# A nanobody interface on an *Acetobacter* Arm DNA-binding domain

The surface covered by the nanobody consisted mainly of β-strands, bordered by a loop and part of a helix. It belonged to an Arm DNA-binding domain-containing protein from *Acetobacter*, of which the sequence may represent one domain. All structures, and all judgements of whether a mutation strengthened, weakened or preserved binding, came from computation rather than measurement.

Target sequence: MLTDTGVKTAKARDKAYRLADSEGLFIHVMPTGKKFWRMRYRSSGKEQTLTFGPSPSVSLREAQWYAR

Starting nanobody: QVQLQESGGGLVQPGGSLRLSCAASGSVERIDAMGWYRQPPGKQREWVATINRLDITTYADSVKGRFAISRDNAKNTVYLQMNDLKPEDTAVYYCNAYLLDEESWGQGTQVTVSS

In silico complex, binder last:
Amino acid sequence: MLTDTGVKTAKARDKAYRLADSEGLFIHVMPTGKKFWRMRYRSSGKEQTLTFGPSPSVSLREAQWYAR
Amino acid sequence: QVQLQESGGGLVQPGGSLRLSCAASGSVERIDAMGWYRQPPGKQREWVATINRLDITTYADSVKGRFAISRDNAKNTVYLQMNDLKPEDTAVYYCNAYLLDEESWGQGTQVTVSS
């Protein structure tokens, strides 16, 4: 489970990486330092990714609501 | 490669409306979501709205209730309906497309709200 502080303090790395929350929701941290709320979901037997918007403009609570 | 073409910007009086369009071409199957950012004069580019593959829409607080983002799946085109425009909405509006590990950007369209 993520916290507001955990998301705020996550630092960029050389490669994009993900920090998981729940229900397939994660924060995607890009090498540029940009952060996007995304969700893994399955469609047609394949795992796909859905984007909700950038952090912090989209809050943790909002992202969790969209992922339900 | 994804190319984005914005249109619909212009000059409008406060309280007026504009509809921006953004047509995507190229490798459009790679697009995860599309959206709009804006850059007000002398300020940093700021997020406005996003629409994803499931048509879930998200908005910045400053535009909620006034702006509406939508998509025409058949045309790979995203729209931003801007209502009740205010002088502080004056900016260059950029369309973007979120691909998995990168973003694609349009050239921008100027929106000016002036009395």

Numbering runs sequentially along each chain rather than by an antibody scheme, and residues belong to the binder unless assigned to the target. Each mutant was built on and compared with the template, the best design up to that point.

## CDR2 and the target strand

For T50→I + N52→R, the predicted binding outlook was strongly negative. T50 had only grazed target F52 and G53, whereas N52 had packed on target L50 and hydrogen-bonded to the backbone of target T51. The mutant had no reliable pose, so its contacts could not be read.

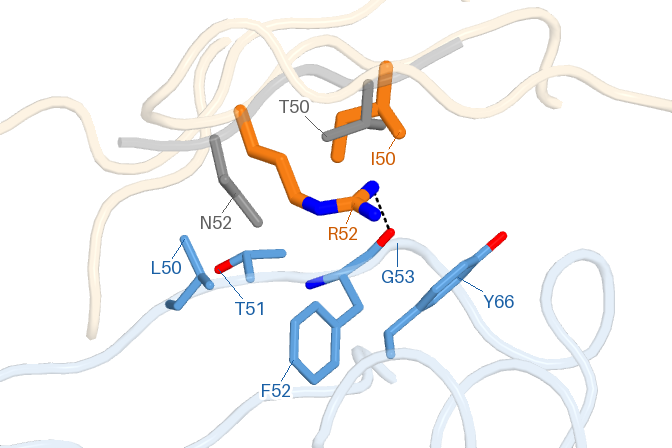
T50→I + N52→R near target L50, T51, F52 and G53, with old side chains in gray, new ones in orange and target residues in blue. In every panel, a dashed line is a polar contact in that particular model; a bond that most other predictions lack is treated as absent in the text.

Introducing T58→Y sharply lowered predicted affinity. The threonine had hydrogen-bonded to the backbone of target F52 and packed against target F52 and Y66. No dependable complex emerged with tyrosine, whose ring was probably too large for the space beside these aromatic residues.

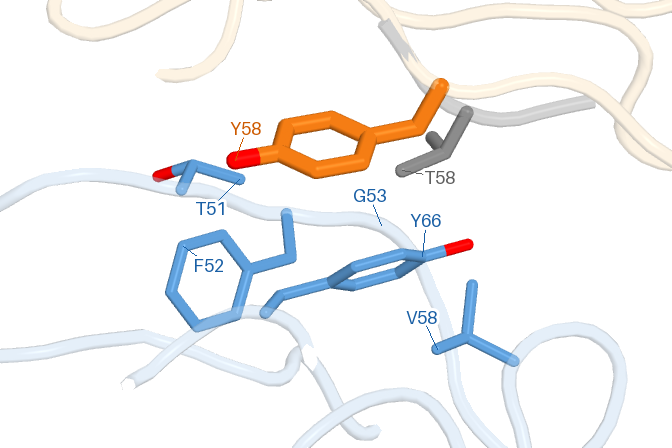
T58→Y near target F52, V58 and Y66.

Computationally, the binder carrying N52→R + L100→I bound far less favorably than the template. L100 had hydrogen-bonded to target R38 through its backbone, which isoleucine could in principle also do. Suspicion therefore fell on R52, shared with the first mutant, although the pose was again too uncertain to interpret.

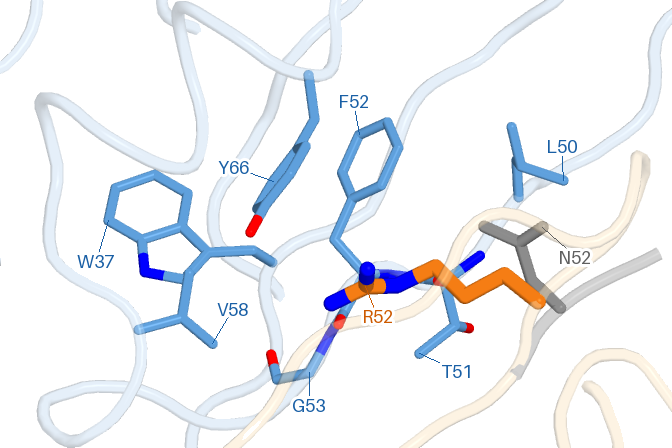
N52→R overlaid on the template's pose, near target L50, T51 and F52.

## CDR3 and its flanking loops

The mutant bearing T58→V + D101→Y was predicted to outperform the template, and replaced it. Valine, similar in shape to threonine, gave up the hydrogen bond but still packed on target F52 and Y66, and T50 now packed on target F52 too. In CDR3, D101 had scarcely reached target M30, whereas tyrosine lay against target A16, H28 and M30. Either the less polar side chain at 58 or the new aromatic surface at 101 could have supplied the gain.

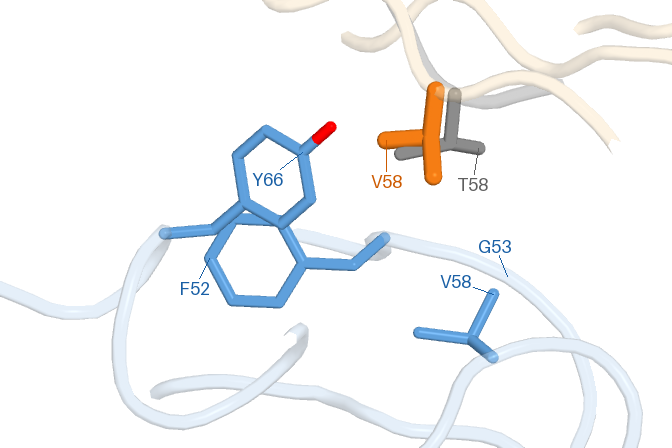
T58→V near target F52, V58 and Y66.

The computed outlook for D32→N + L100→E was positive, and both mutations were carried forward. L100 had packed on target H28, R38 and T49. Glutamate exchanged this packing for a salt bridge with target R18, keeping the backbone bond to target R38. In CDR1, the hydrogen bond from position 32 moved from target T51 to target R38. L99 also gained a backbone bond to target R38, while Y101 lost its packing on target M30. An acid plausibly suited this arginine-bearing patch, though its contribution was not isolated.

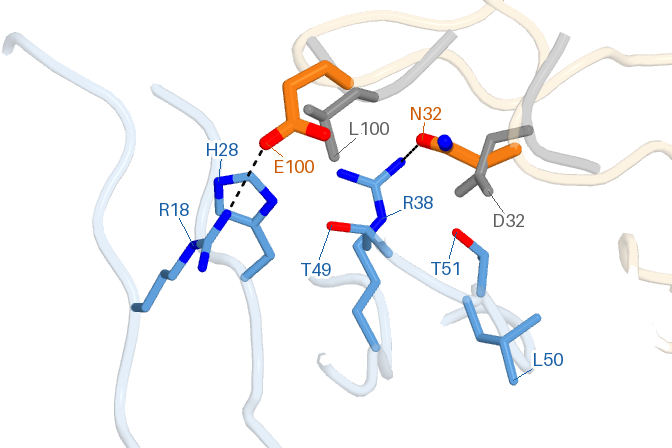
D32→N + L100→E near target R18, H28, R38 and T51.

Introducing V58→M + Y98→L greatly reduced modelled affinity. Methionine still packed on target F52 and Y66, and leucine kept the tyrosine's contacts with target F36 and T51 while adding target R38. N32 gained a hydrogen bond to target T51, but T50 no longer packed on target F52. These modest shifts did not explain so large a loss, although leucine may have been a poor substitute for a flat ring.

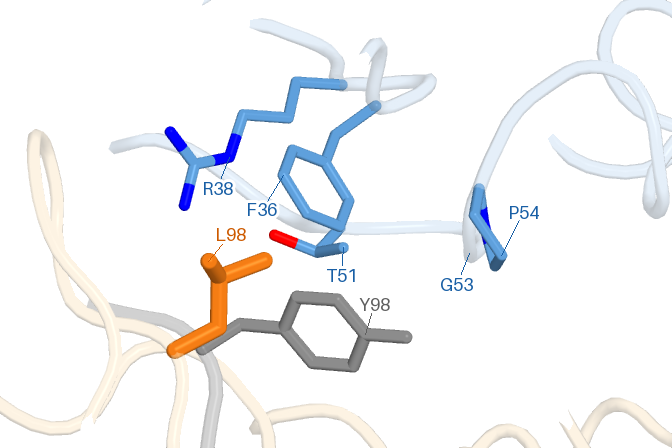
Y98→L near target F36, R38 and T51.

In the calculations, the N32→V + V58→L mutant bound much less favorably than the template. Valine could not reproduce the asparagine's hydrogen bond to target R38 and only brushed target R38, T49 and T51. Leucine retained packing on target F52 and Y66 and also reached target V58. The evident loss was thus at position 32.

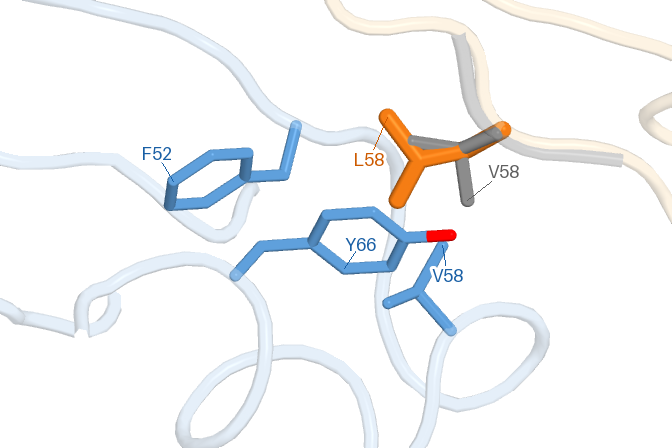
V58→L near target F52, V58 and Y66.

## CDR1 and the end of CDR3

The binder bearing R30→S + A33→G surpassed the template in predicted binding and took its place. Neither residue at position 30 made lasting contact with the target, and glycine gave up the alanine's packing on target T51. The gains lay nearby: N32 packed on target L50 and formed a backbone-to-backbone hydrogen bond with target T51, while T50 bonded to the backbone of target F52. Removing the methyl group may have let CDR1 settle against the strand, but an effect of S30 could not be excluded.

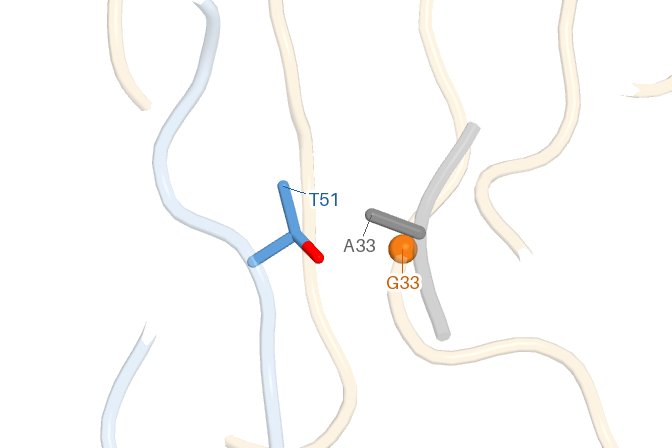
A33→G near target T51.

For E103→Q, the predicted outlook was neutral, and the template was retained. Glutamine lost the salt bridge with target K34 but still packed on target F36, and R53 gained a hydrogen bond to target Q48. The salt bridge appeared dispensable, as exposed ion pairs often are.

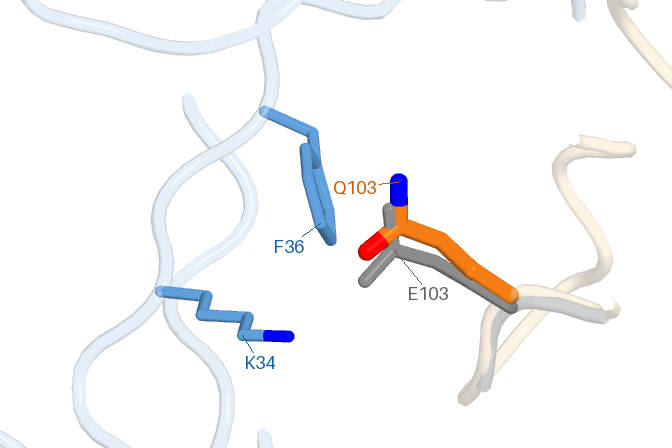
E103→Q near target K34 and F36.

Introducing N32→W raised predicted affinity, and this mutant became the template. Tryptophan preserved the backbone bond with target T51 and extended the packing from target L50 alone to target R38, T49 and L50. Its broad indole ring probably covered surface that asparagine, and earlier valine, had been too small to reach.

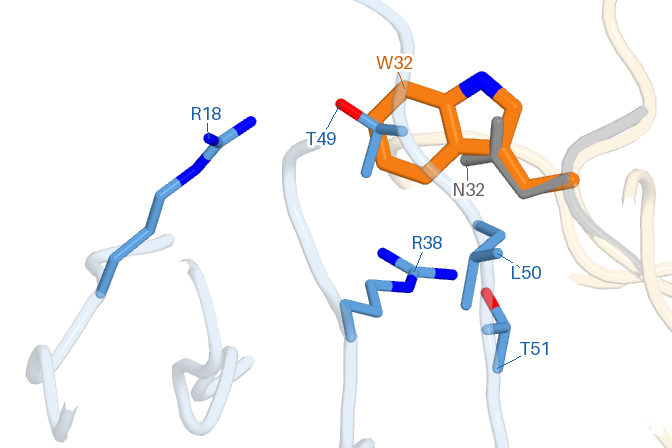
N32→W near target R38, T49, L50 and T51.

## CDR2 and CDR3 across the sheet

Computationally, the binder carrying L54→N + L99→W bound far more poorly than the template. L54 had packed on target Y41 and L50, and L99 had made a backbone bond to target R38. No credible pose was obtained. A polar amide on a hydrophobic patch and added bulk beside a backbone contact were both possible causes.

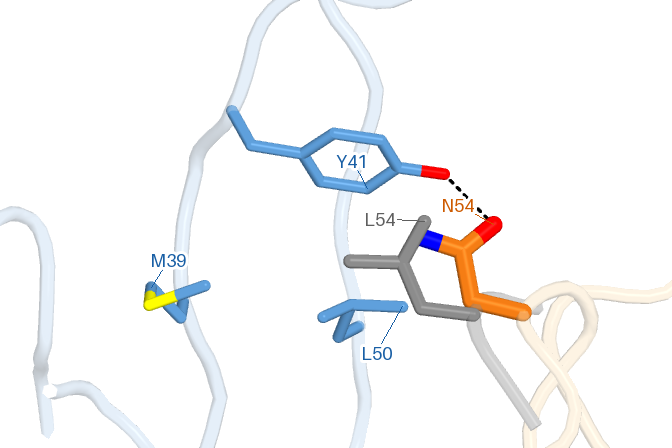
L54→N near target M39, Y41 and L50.

The mutant bearing T57→S + Y98→D was predicted to fall far below the template. Position 57 remained marginal to target Y66. Aspartate kept contact with target F36 and T51, adding a salt bridge with target R38 and a hydrogen bond to target T51. Binder V58 also reached target V58, but T50 lost both its packing and its hydrogen bond with target F52. The new polar bonds probably could not repay the loss of the ring and the cost of stripping water from a charge.

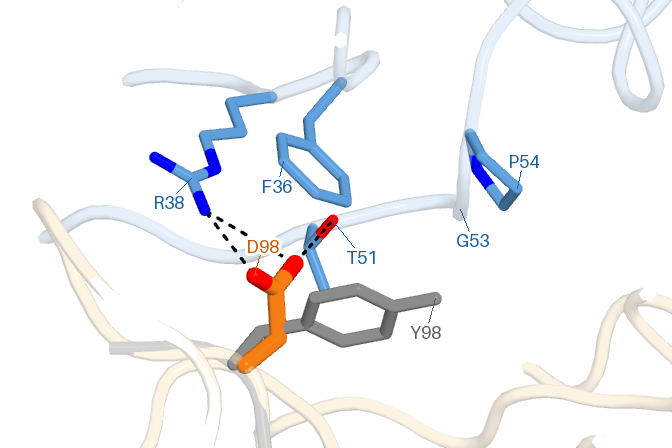
Y98→D near target F36, R38 and T51.

The computed outlook for N52→E + V58→M was strongly negative. Glutamate still packed on target L50 but lost the hydrogen bond to the backbone of target T51, perhaps because a carboxylate, unlike an amide, cannot donate one. Methionine kept the valine's partners, target F52 and Y66, although it had now appeared in two much weaker predictions.

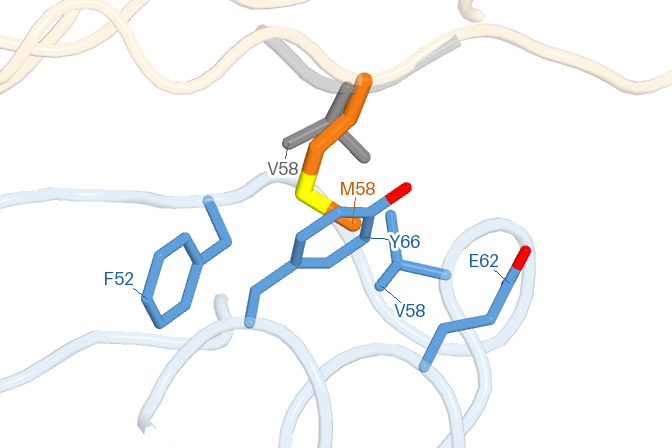
V58→M near target F52, V58 and Y66.

Introducing L54→W + I56→V lowered predicted affinity. Tryptophan added target M39 to the leucine's contacts with target Y41 and L50, and valine still packed on target F52 and Y66. However, W32 lost its packing on target L50, and T50 its bond to the backbone of target F52. The altered fit of CDR2 may have disturbed these neighboring contacts.

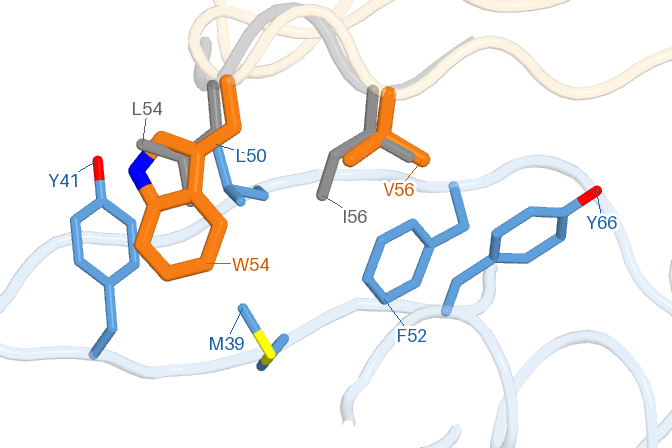
L54→W + I56→V near target M39, Y41, L50, F52 and Y66.

In the calculations, the R53→Q + V58→L mutant bound comparably to the template and was not adopted. Glutamine lost the arginine's hydrogen bond to target Q48, kept that to the backbone of target T49, and packed on target L50. W32 left target L50 but gained a backbone bond to target T51. Leucine again added target V58 to the contacts at 58. Its tolerance here suggested that N32→V had caused the earlier loss, though the templates differed.

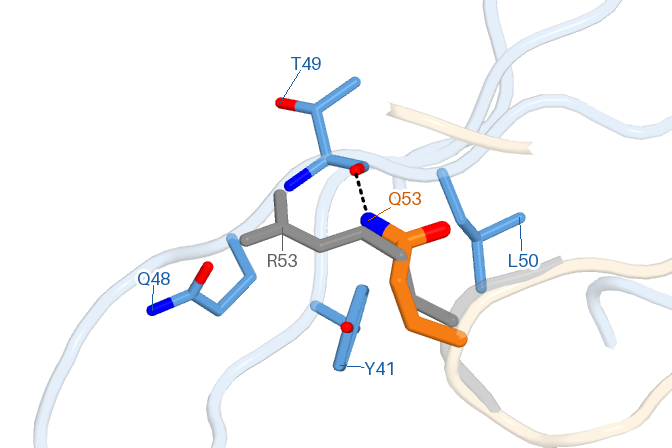
R53→Q near target Q48, T49 and L50.

The binder bearing T57→K + Y101→F was predicted to perform like the template, which stayed unchanged. Lysine, like threonine, hardly engaged target Y66. Phenylalanine reproduced the packing on target A16 and H28, implying that the tyrosine hydroxyl contributed little.

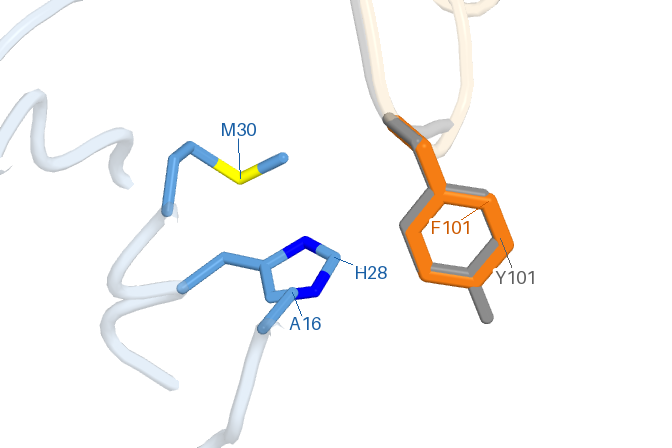
Y101→F near target A16, H28 and M30.

For T50→R + R53→K, the modelled outlook was strongly negative, and no reliable pose was found. T50 had packed on target F52 and bonded to its backbone, while R53 had bonded to target Q48 and T49. Since position 53 had accepted glutamine, crowding by arginine at 50 seemed the likelier cause.

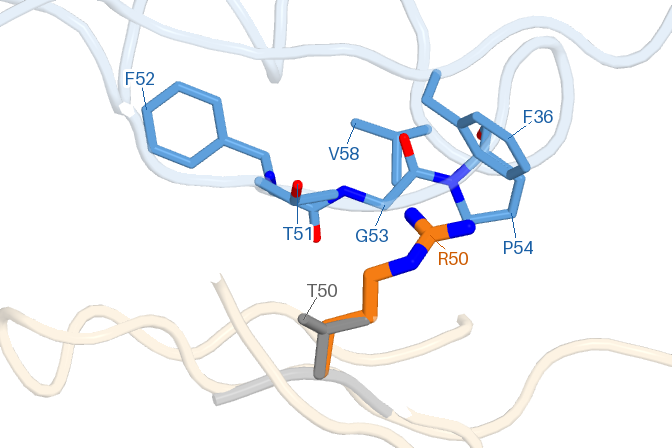
T50→R overlaid on the template's pose, near target T51, F52 and G53.

Introducing N52→R alone severely reduced predicted affinity and left the pose unresolved. This mutation could therefore have accounted for both earlier losses involving it. Together with the glutamate mutant, it suggested that packing on target L50 while bonding to the backbone of target T51 called for a short, neutral side chain.

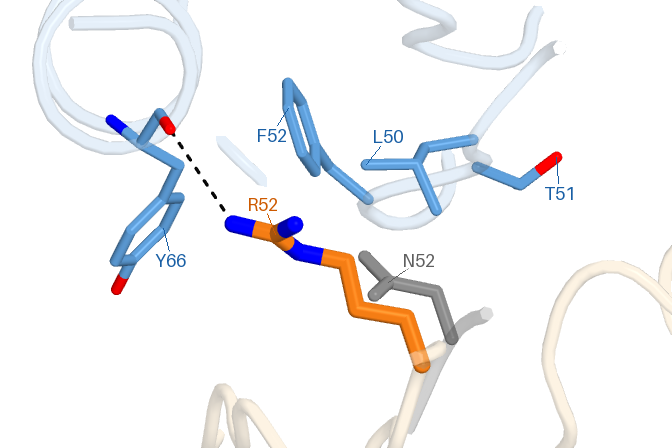
N52→R near target L50, T51 and F52.

Computationally, the binder carrying Y98→I + Y101→K bound far less favorably than the template. Isoleucine still touched target F36 and T51, but lysine abandoned target A16 and H28 and only skimmed target M30. T50 also lost its bond to the backbone of target F52. Both aromatic rings had been removed, so their effects could not be separated.

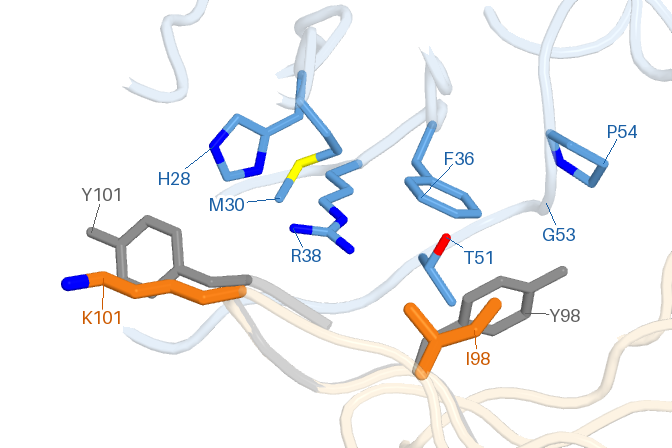
Y98→I + Y101→K near target H28, M30, F36 and T51.

## The interface as a whole

The best design was the template established by N32→W. It differed from the start by R30→S + D32→W + A33→G + T58→V + L100→E + D101→Y, had a confidently modelled interface, and was predicted to bind far better.

Final nanobody: QVQLQESGGGLVQPGGSLRLSCAASGSVESIWGMGWYRQPPGKQREWVATINRLDITVYADSVKGRFAISRDNAKNTVYLQMNDLKPEDTAVYYCNAYLEYEESWGQGTQVTVSS

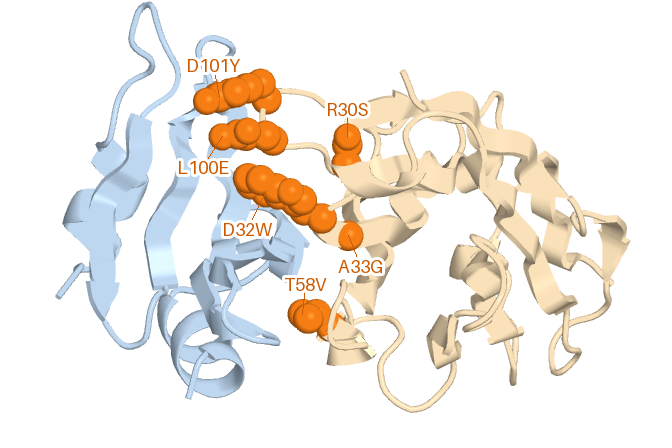
The whole final complex, with the target in pale blue, the binder in pale orange and side chains that differ from the start as orange spheres.

The predictions favored a close fit along target T49 to F52, with tryptophan at 32, glycine at 33 (introduced with S30), and the short polar T50 and N52 bonding to the target backbone. They favored aliphatic side chains beside this strand: L54 on target Y41 and L50, and I56 and V58 on target F52 and Y66. Framework W47 on target P54, S57 and V58, and K64 paired with target E62, persisted but were never varied.

In CDR3, the favored pattern was tyrosine at 98 on target F36 and T51, backbone bonds from 99 and 100 to target R38, glutamate at 100 facing target R18, and an aromatic ring at 101 on target A16 and H28. Positions 53, 57 and 103 tolerated the polar substitutions Q53, K57 and Q103.

The predictions argued most directly against arginine at 52 and tyrosine at 58. Paired mutations also cast doubt on V32, I50 or R50, E52, N54 or W54, M58, W99, K101 and any non-aromatic residue tried at 98. Extra contacts alone were a poor guide, since several mutants that gained them lost predicted affinity while loosening their hold on the target strand.